Biochemist: A loop phenylalanine stands out at this site on Hypoxic response protein 1, from Planctomycetota, and a nanobody is modelled against it.

The target sequence, possibly a single domain, is: MSLVRDVLAGKGRNVATVPLGANALDAVQVMHDRRIGAVVVMDGEEIAGIFTERDVMNRIVFEGRDAADTPIRDVMTDKVAFVVPHTSLETCRTIMTRHKLRHLPVIEAGKLVGIISAGDILARELKDSEETIRYLHEYMHGGV

The starting nanobody is: EVQLVESGGGLVQAGGSLRLSCVASGIPFIRFYMAWYRQPPGNERDWVATIKYTKTDYADSVKGRFTVSRDNAKNTLYLQMNSLEPEDTATYYCWDKTDEIWGQGTLVTVSS

The predicted pose of the binder on its target:
Amino acid sequence: MSLVRDVLAGKGRNVATVPLGANALDAVQVMHDRRIGAVVVMDGEEIAGIFTERDVMNRIVFEGRDAADTPIRDVMTDKVAFVVPHTSLETCRTIMTRHKLRHLPVIEAGKLVGIISAGDILARELKDSEETIRYLHEYMHGGV
Amino acid sequence: EVQLVESGGGLVQAGGSLRLSCVASGIPFIRFYMAWYRQPPGNERDWVATIKYTKTDYADSVKGRFTVSRDNAKNTLYLQMNSLEPEDTATYYCWDKTDEIWGQGTLVTVSS
């Protein structure tokens, strides 16, 4: 059973953030440059919210706002669920499905240590399944 | 099924203290945005305090007397109420933004 820490180990610990004083374009630029779907909005060391591609679509593009003139605090979401490194990926999928979330920030000892996406979970679970099939094939057909 | 269950209400004399608890059931995760509200008898539900992870905010009427806190391991939100006044008499409700649910409330009565 894979855990959040297993995803973070493969993905790295560099969490994309923007300060609460940023505008939405600053956040979009980070998302574009790093090819990621979300950034965490920080007020100093405090987590203020999360800003996602879904927010860009719904709160900037759909509402006709100018991203450069829109403070991030006006368009970020504070509907956030946190997980911890020992949370199972199955639990993460259940949280994401029930609350229609695609990203879960990860907290360890009170600090932000990562963020995982639905895509990250899928990739890890696919890798685990491929390893299990290879083990079963080796056990059933070759065992030397 | 997710539920919020408040407890710790009761009768207390003015100047006294109570600590309210709100326990969230269901799938274990850390809830970013939770709040306390109260409904005085015959009145509307009023905001008391908010916690966004560790950042707290309070209504002016309770600043310095009430403290909100959380225990993420127990999935529990607390409200420490000190220097209680008769005007604090109300049913106290816990609210969670992630599930958009209310608890059933716990009654606090402050007597003179």

How do they meet?

Structural biologist: Every structure and binding outcome here is computed, and none is measured. Numbering runs sequentially along each chain, not by an antibody scheme. That phenylalanine is the target's Phe82. The binder's CDR1 lies along its loop and reaches a neighboring helix, CDR2 meets acidic side chains, and CDR3 sits by the target's Asp78 and His99.

Biochemist: Each step changes the binder in the template, the best design so far. What does p.Phe32Leu do?

Structural biologist: Predicted binding is much weaker. In CDR1, Phe32 rests against the target's Ile47, Ala48, Asp78, Val80 and Phe82, and its backbone hydrogen-bonds to that of Val80. With leucine, no reliable pose emerges. The smaller, branched side chain probably cannot cover the same surface.

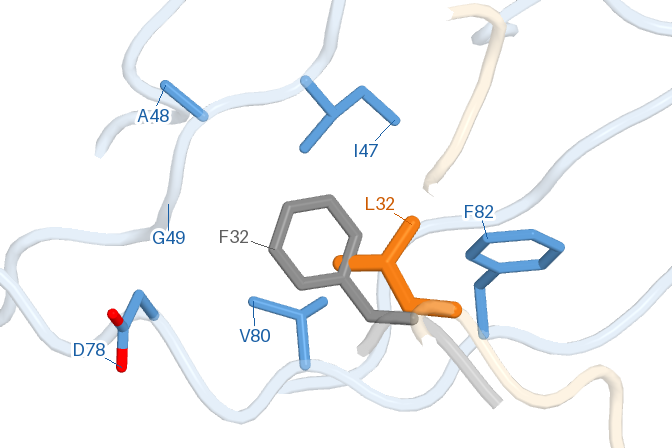
The binder's p.Phe32Leu near target Ile47, Val80 and Phe82, with the old side chain gray, the new one orange and target residues blue. Each close-up shows one of several predicted models, with close polar atoms joined by dashes; some don't hold up in repeat predictions, and the text doesn't count them.

Biochemist: And p.Thr54Ser, in CDR2?

Structural biologist: Predicted binding is about the same. Both side chains have a hydroxyl and hydrogen-bond to the target's Glu46, so threonine's methyl seems dispensable. The template keeps threonine.

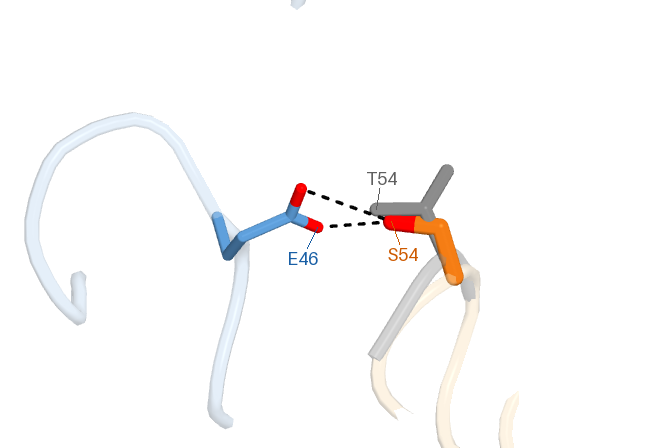
The change p.Thr54Ser beside target Glu46.

Biochemist: What about p.Phe32Arg?

Structural biologist: It makes predicted binding far weaker. The ring's packing gives way to an uncertain pose. Although the target's Asp78 is close, a flexible, charged side chain presumably suits the nonpolar surface of Ile47, Val80 and Phe82 poorly.

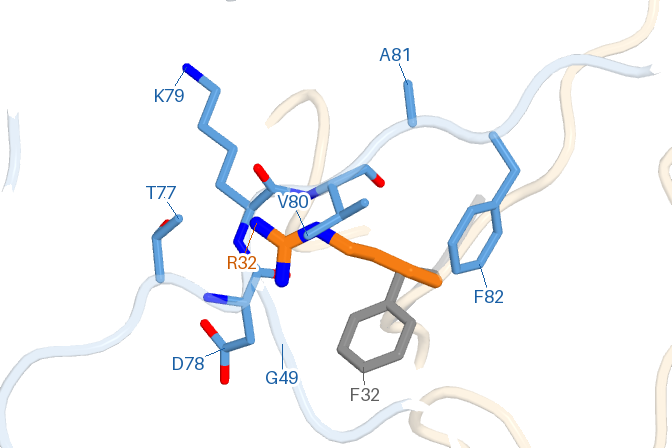
The change p.Phe32Arg laid onto the template's pose, near target Asp78, Val80 and Phe82.

Biochemist: How does p.Ile27Ser fare, earlier in CDR1?

Structural biologist: There is no real shift in predicted binding. Ile27 leans on the target's helix at Thr94 and Ile95, whereas serine finds no lasting partner. The binder's Phe32 also loses its backbone bond to the target's Val80, but the binder's Pro28 settles against Ile95, which may compensate. Isoleucine stays.

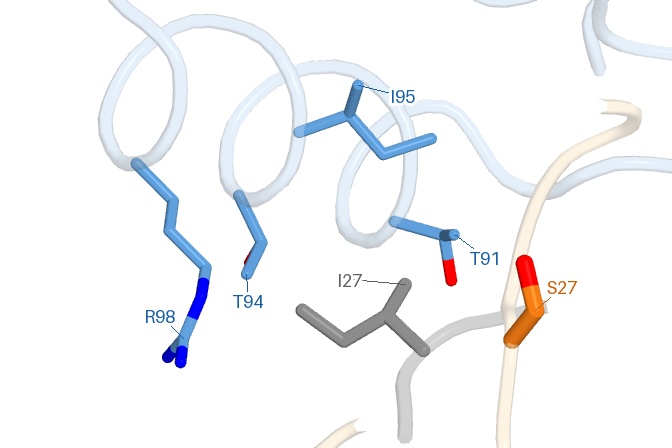
The change p.Ile27Ser near target Thr94 and Ile95.

Biochemist: And p.Phe29Arg, in the same loop?

Structural biologist: Binding is predicted to be much weaker. Phe29 nestles among the target's Ala81, Ile95 and His99, and the arginine variant cannot be placed with confidence. A likely reason is that it brings charge to a largely nonpolar patch, with the target's own Arg98 nearby.

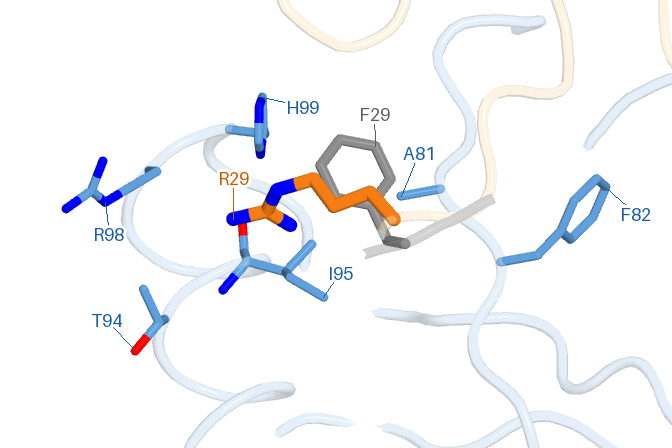
The change p.Phe29Arg laid onto the template's pose, near target Ala81, Ile95, Arg98 and His99.

Biochemist: What happens with p.Phe32Gln?

Structural biologist: Predicted binding is far weaker, and no dependable pose is found. Glutamine is neutral, but its polar amide probably makes a poor substitute for a broad ring against the target's Val80 and Phe82.

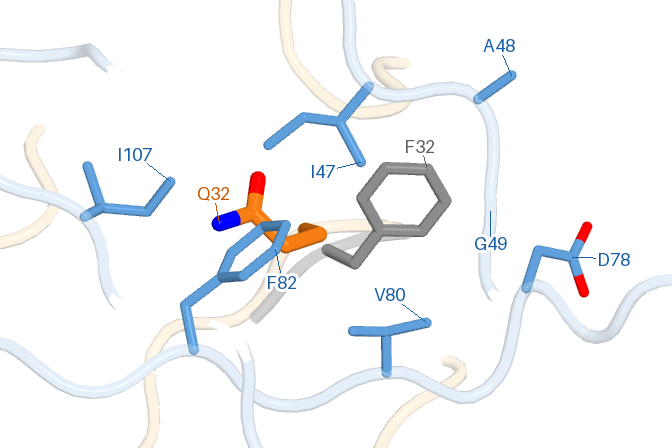
The change p.Phe32Gln laid onto the template's pose, near target Ile47, Val80 and Phe82.

Biochemist: Next door in CDR1, what does p.Tyr33Arg do?

Structural biologist: It leaves predicted binding essentially level. Tyrosine lies against the target's Asp78, and arginine forms a salt bridge with it instead. Meanwhile the binder's Lys97 gives up its own packing and salt bridge there and moves against the target's Lys79. One bridge apparently just replaces another, and the template keeps tyrosine.

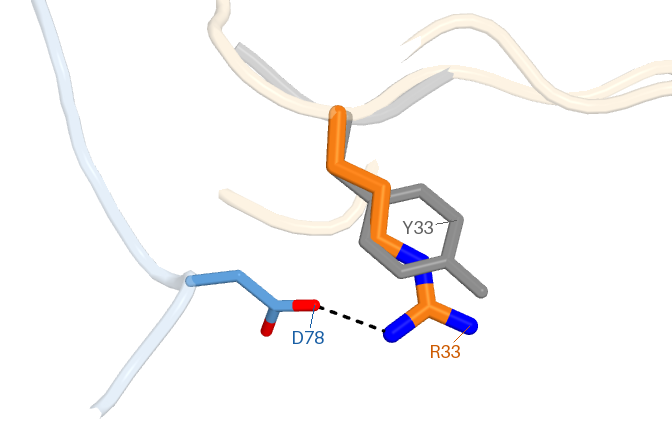
The change p.Tyr33Arg beside target Asp78.

Biochemist: And p.Tyr53Asp, in CDR2?

Structural biologist: The prediction is for much weaker binding. Tyr53 covers the target's Phe82 and Ile107 and hydrogen-bonds to the backbone of Gly110. With aspartate, the pose is unresolved. It is probably too short for either job, and it puts negative charge near the target's Glu46.

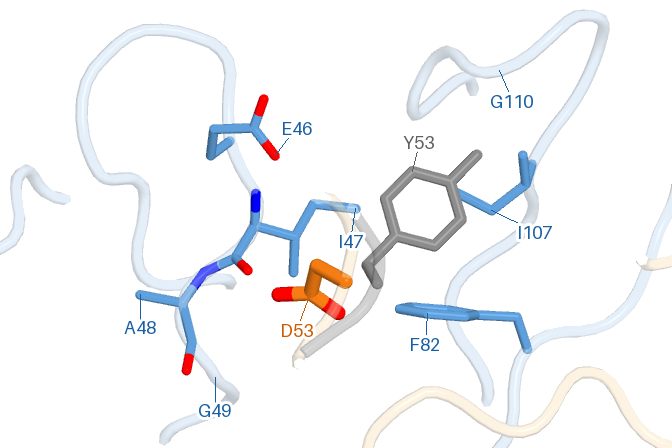
The change p.Tyr53Asp laid onto the template's pose, near target Glu46, Phe82, Ile107 and Gly110.

Biochemist: In CDR3, what comes of p.Lys97Arg?

Structural biologist: Predicted binding is stronger, and this becomes the template. Lysine packs against the target's Asp78 and forms a salt bridge with it. Arginine keeps the bridge but lies along the target's Lys79, while the binder's Tyr53 gains contact with the target's Glu46. Arginine's longer reach and flat, charged tip may let it hold the acid while covering more of the loop.

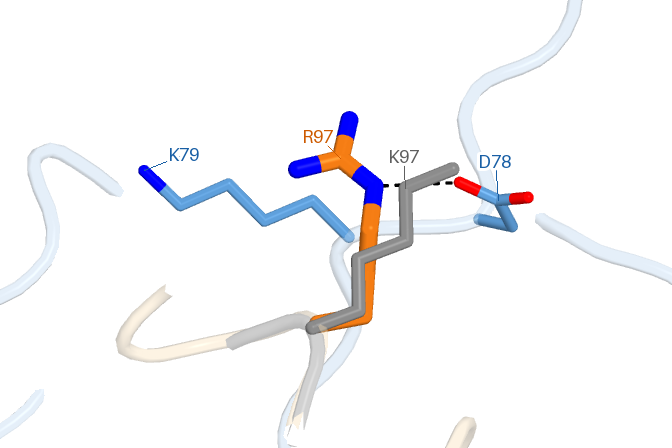
The change p.Lys97Arg beside target Asp78 and Lys79.

Biochemist: With Arg97 in the binder, how does p.Phe32Leu behave?

Structural biologist: Predicted binding is weaker than the new template's. This time there is a pose to read. Leucine keeps the backbone bond and the contacts with the target's Asp78, Val80 and Phe82, but misses Ile47 and Ala48. The binder's Lys52 picks up packing on Ala48 and Asp78 and a hydrogen bond to Ala48's backbone, apparently without making up for the ring. Phenylalanine remains.

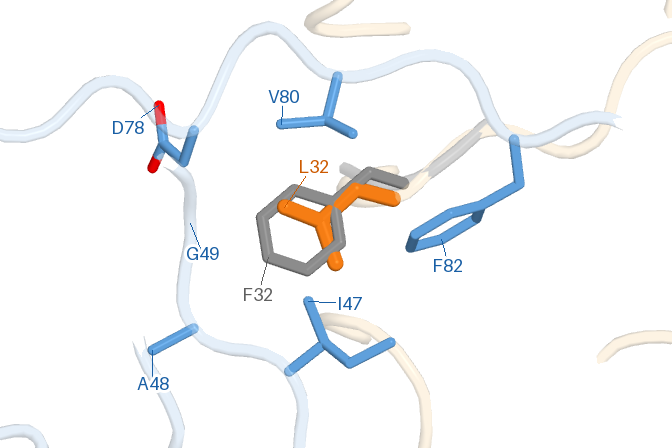
The change p.Phe32Leu near target Ile47, Ala48, Val80 and Phe82.

Biochemist: What about p.Asp99His, in CDR3?

Structural biologist: Much weaker binding is predicted. In this template, the binder's Asp99 forms a salt bridge with the target's Arg98, and both touches and hydrogen-bonds to the target's His99. The histidine variant has no trustworthy pose. Trading a compact acid for a bulkier, mostly neutral ring plausibly spoils the match with this basic end of the helix.

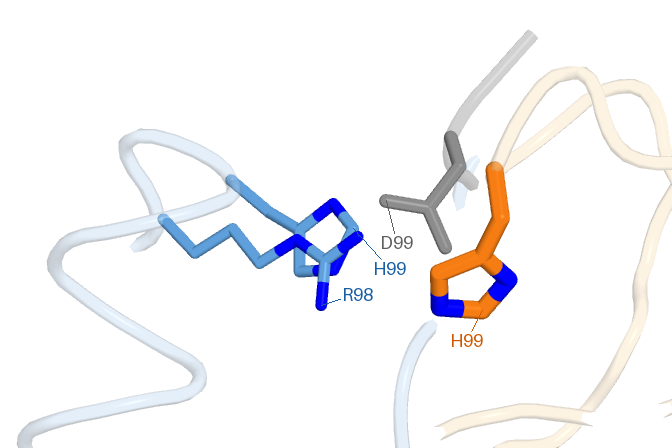
The binder's p.Asp99His beside target Arg98 and His99.

Biochemist: And p.Tyr33Phe?

Structural biologist: Predicted binding hardly moves. Either ring rests on the target's Asp78, suggesting that the hydroxyl adds little. The template is unchanged.

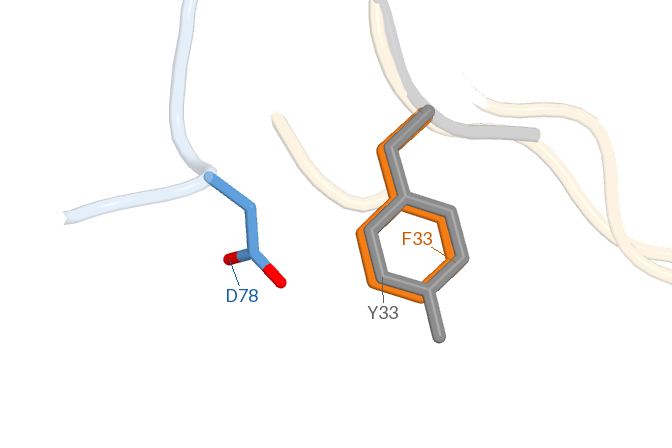
The change p.Tyr33Phe beside target Asp78.

Biochemist: What does p.Thr54Val do?

Structural biologist: It gives weaker predicted binding, so threonine stays. Valine has a similar shape but no hydroxyl, and it only grazes the target's Glu46 where threonine makes a hydrogen bond. The binder's Tyr53 also slips off the target's Glu46 and Ile47. Since serine is tolerated, the hydroxyl looks like the useful part.

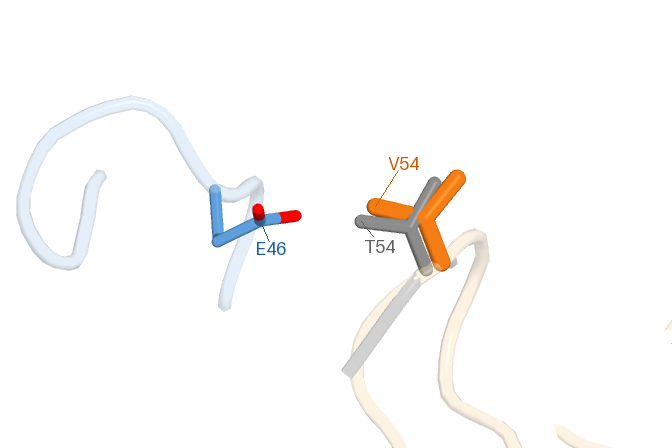
The change p.Thr54Val beside target Glu46.

Biochemist: How about p.Thr98Phe, in CDR3?

Structural biologist: Binding is predicted to be stronger, and the change joins Arg97 in the template. Threonine touches the target's His99 and hydrogen-bonds to the backbone of Val80. Phenylalanine gives up that bond but fits among the target's Lys79, Val80, Ala81, Ile95, His99 and Leu101, while the binder's Phe29 loses touch with His99. Filling this mostly nonpolar hollow between loop and helix seems to outweigh both losses.

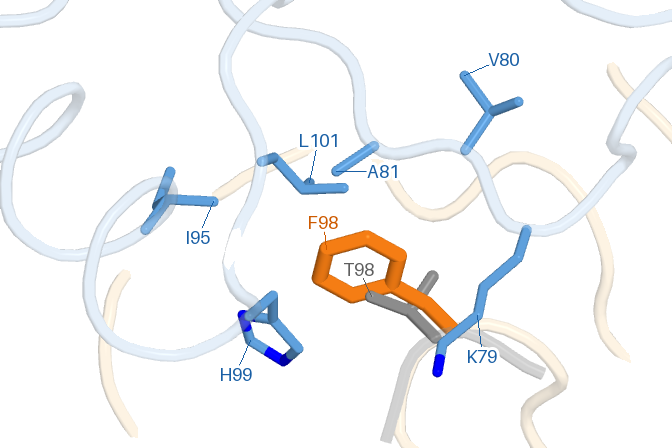
The binder's p.Thr98Phe among target Lys79, Val80, Ala81, Ile95, His99 and Leu101.

Biochemist: On that template, what comes of p.Phe32His?

Structural biologist: Predicted binding is far weaker. Histidine keeps the backbone bond and still meets the target's Val80 and Phe82. It hydrogen-bonds to Ile47's backbone, but no longer packs against Ile47, Ala48 or Asp78. The binder's backbone from Tyr53 to Lys55 gains hydrogen bonds to the target's Glu46. However, the binder's Tyr33 and Lys52 let go of Asp78, and its Phe98 leaves the target's Ile95. A smaller, polar ring appears to unsettle the wider interface, so phenylalanine is retained.

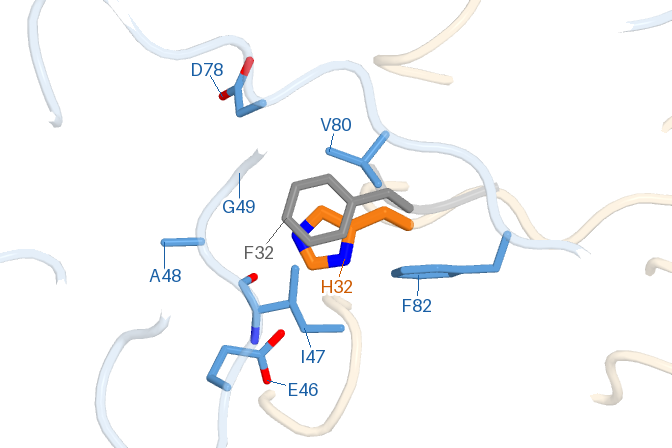
The change p.Phe32His near target Glu46, Ile47, Asp78, Val80 and Phe82.

Biochemist: And p.Phe98Tyr?

Structural biologist: That makes predicted binding much weaker. Tyrosine still touches the target's Lys79, Val80, Ala81 and His99, but loses Ile95 and Leu101. The binder's Phe29 regains the target's His99, while the binder's Asp99 loses its hydrogen bond to that histidine and its Lys52 loses the salt bridge to Asp78. The hollow probably has no room or partner for a hydroxyl. The template keeps Phe98.

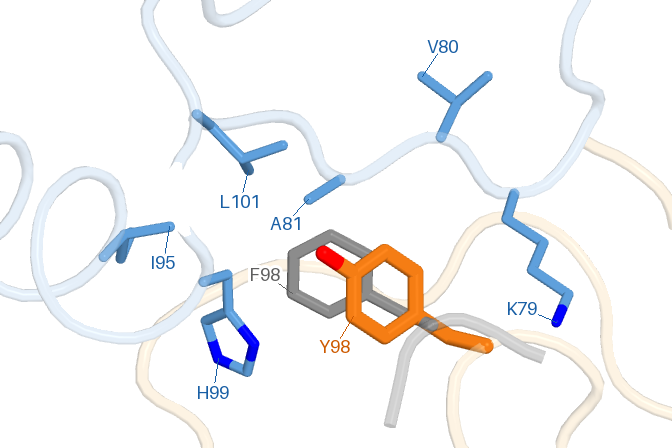
The binder's p.Phe98Tyr near target Ala81, Ile95, His99 and Leu101.

Biochemist: With Phe98 in the binder, what does p.Tyr33Phe do?

Structural biologist: Predicted binding is again about the same. The ring meets the target's Asp78 with or without its hydroxyl, and tyrosine stays.

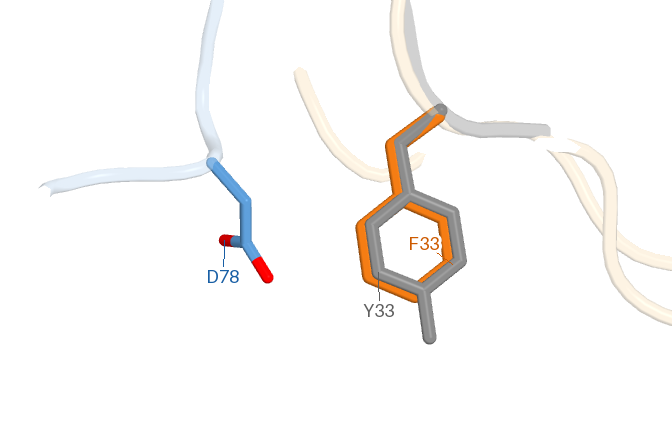
The change p.Tyr33Phe next to target Asp78.

Biochemist: Which design is best overall?

Structural biologist: The one carrying p.Lys97Arg/p.Thr98Phe. Its predicted binding is much stronger than the starting nanobody's, though confidence in the modelled interface is only moderate.

Its sequence is: EVQLVESGGGLVQAGGSLRLSCVASGIPFIRFYMAWYRQPPGNERDWVATIKYTKTDYADSVKGRFTVSRDNAKNTLYLQMNSLEPEDTATYYCWDRFDEIWGQGTLVTVSS

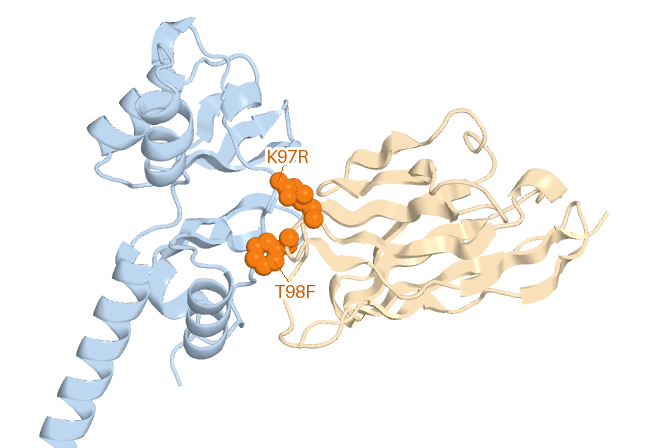
The whole final complex, with the target pale blue, the binder pale orange and the side chains of p.Lys97Arg/p.Thr98Phe as orange spheres.

Biochemist: So what does this target want from a binder?

Structural biologist: The predictions favor aromatic rings on both sides of the target's loop from Asp78 to Phe82. On one side, the binder's Phe32 covers Ile47, Val80 and Phe82, and its Tyr53 covers Phe82 and Ile107. On the other, its Phe29 meets Ala81 and Ile95, and its Phe98 fills the hollow reaching Leu101. Backbone hydrogen bonds from the binder's Ile30 and Phe32 run along the loop itself.

Around that core, they favor matched polar groups on the binder: arginine at 97 for the target's Asp78, a small hydroxyl side chain at 54 for Glu46, and aspartate at 99 for His99. Binder positions 27 and 33 tolerate the alternatives tried. The things to avoid are smaller or polar side chains at 32, charge in place of the rings at 29 and 53, an added hydroxyl on the ring at 98, and losing the hydroxyl at 54 or the acid at 99.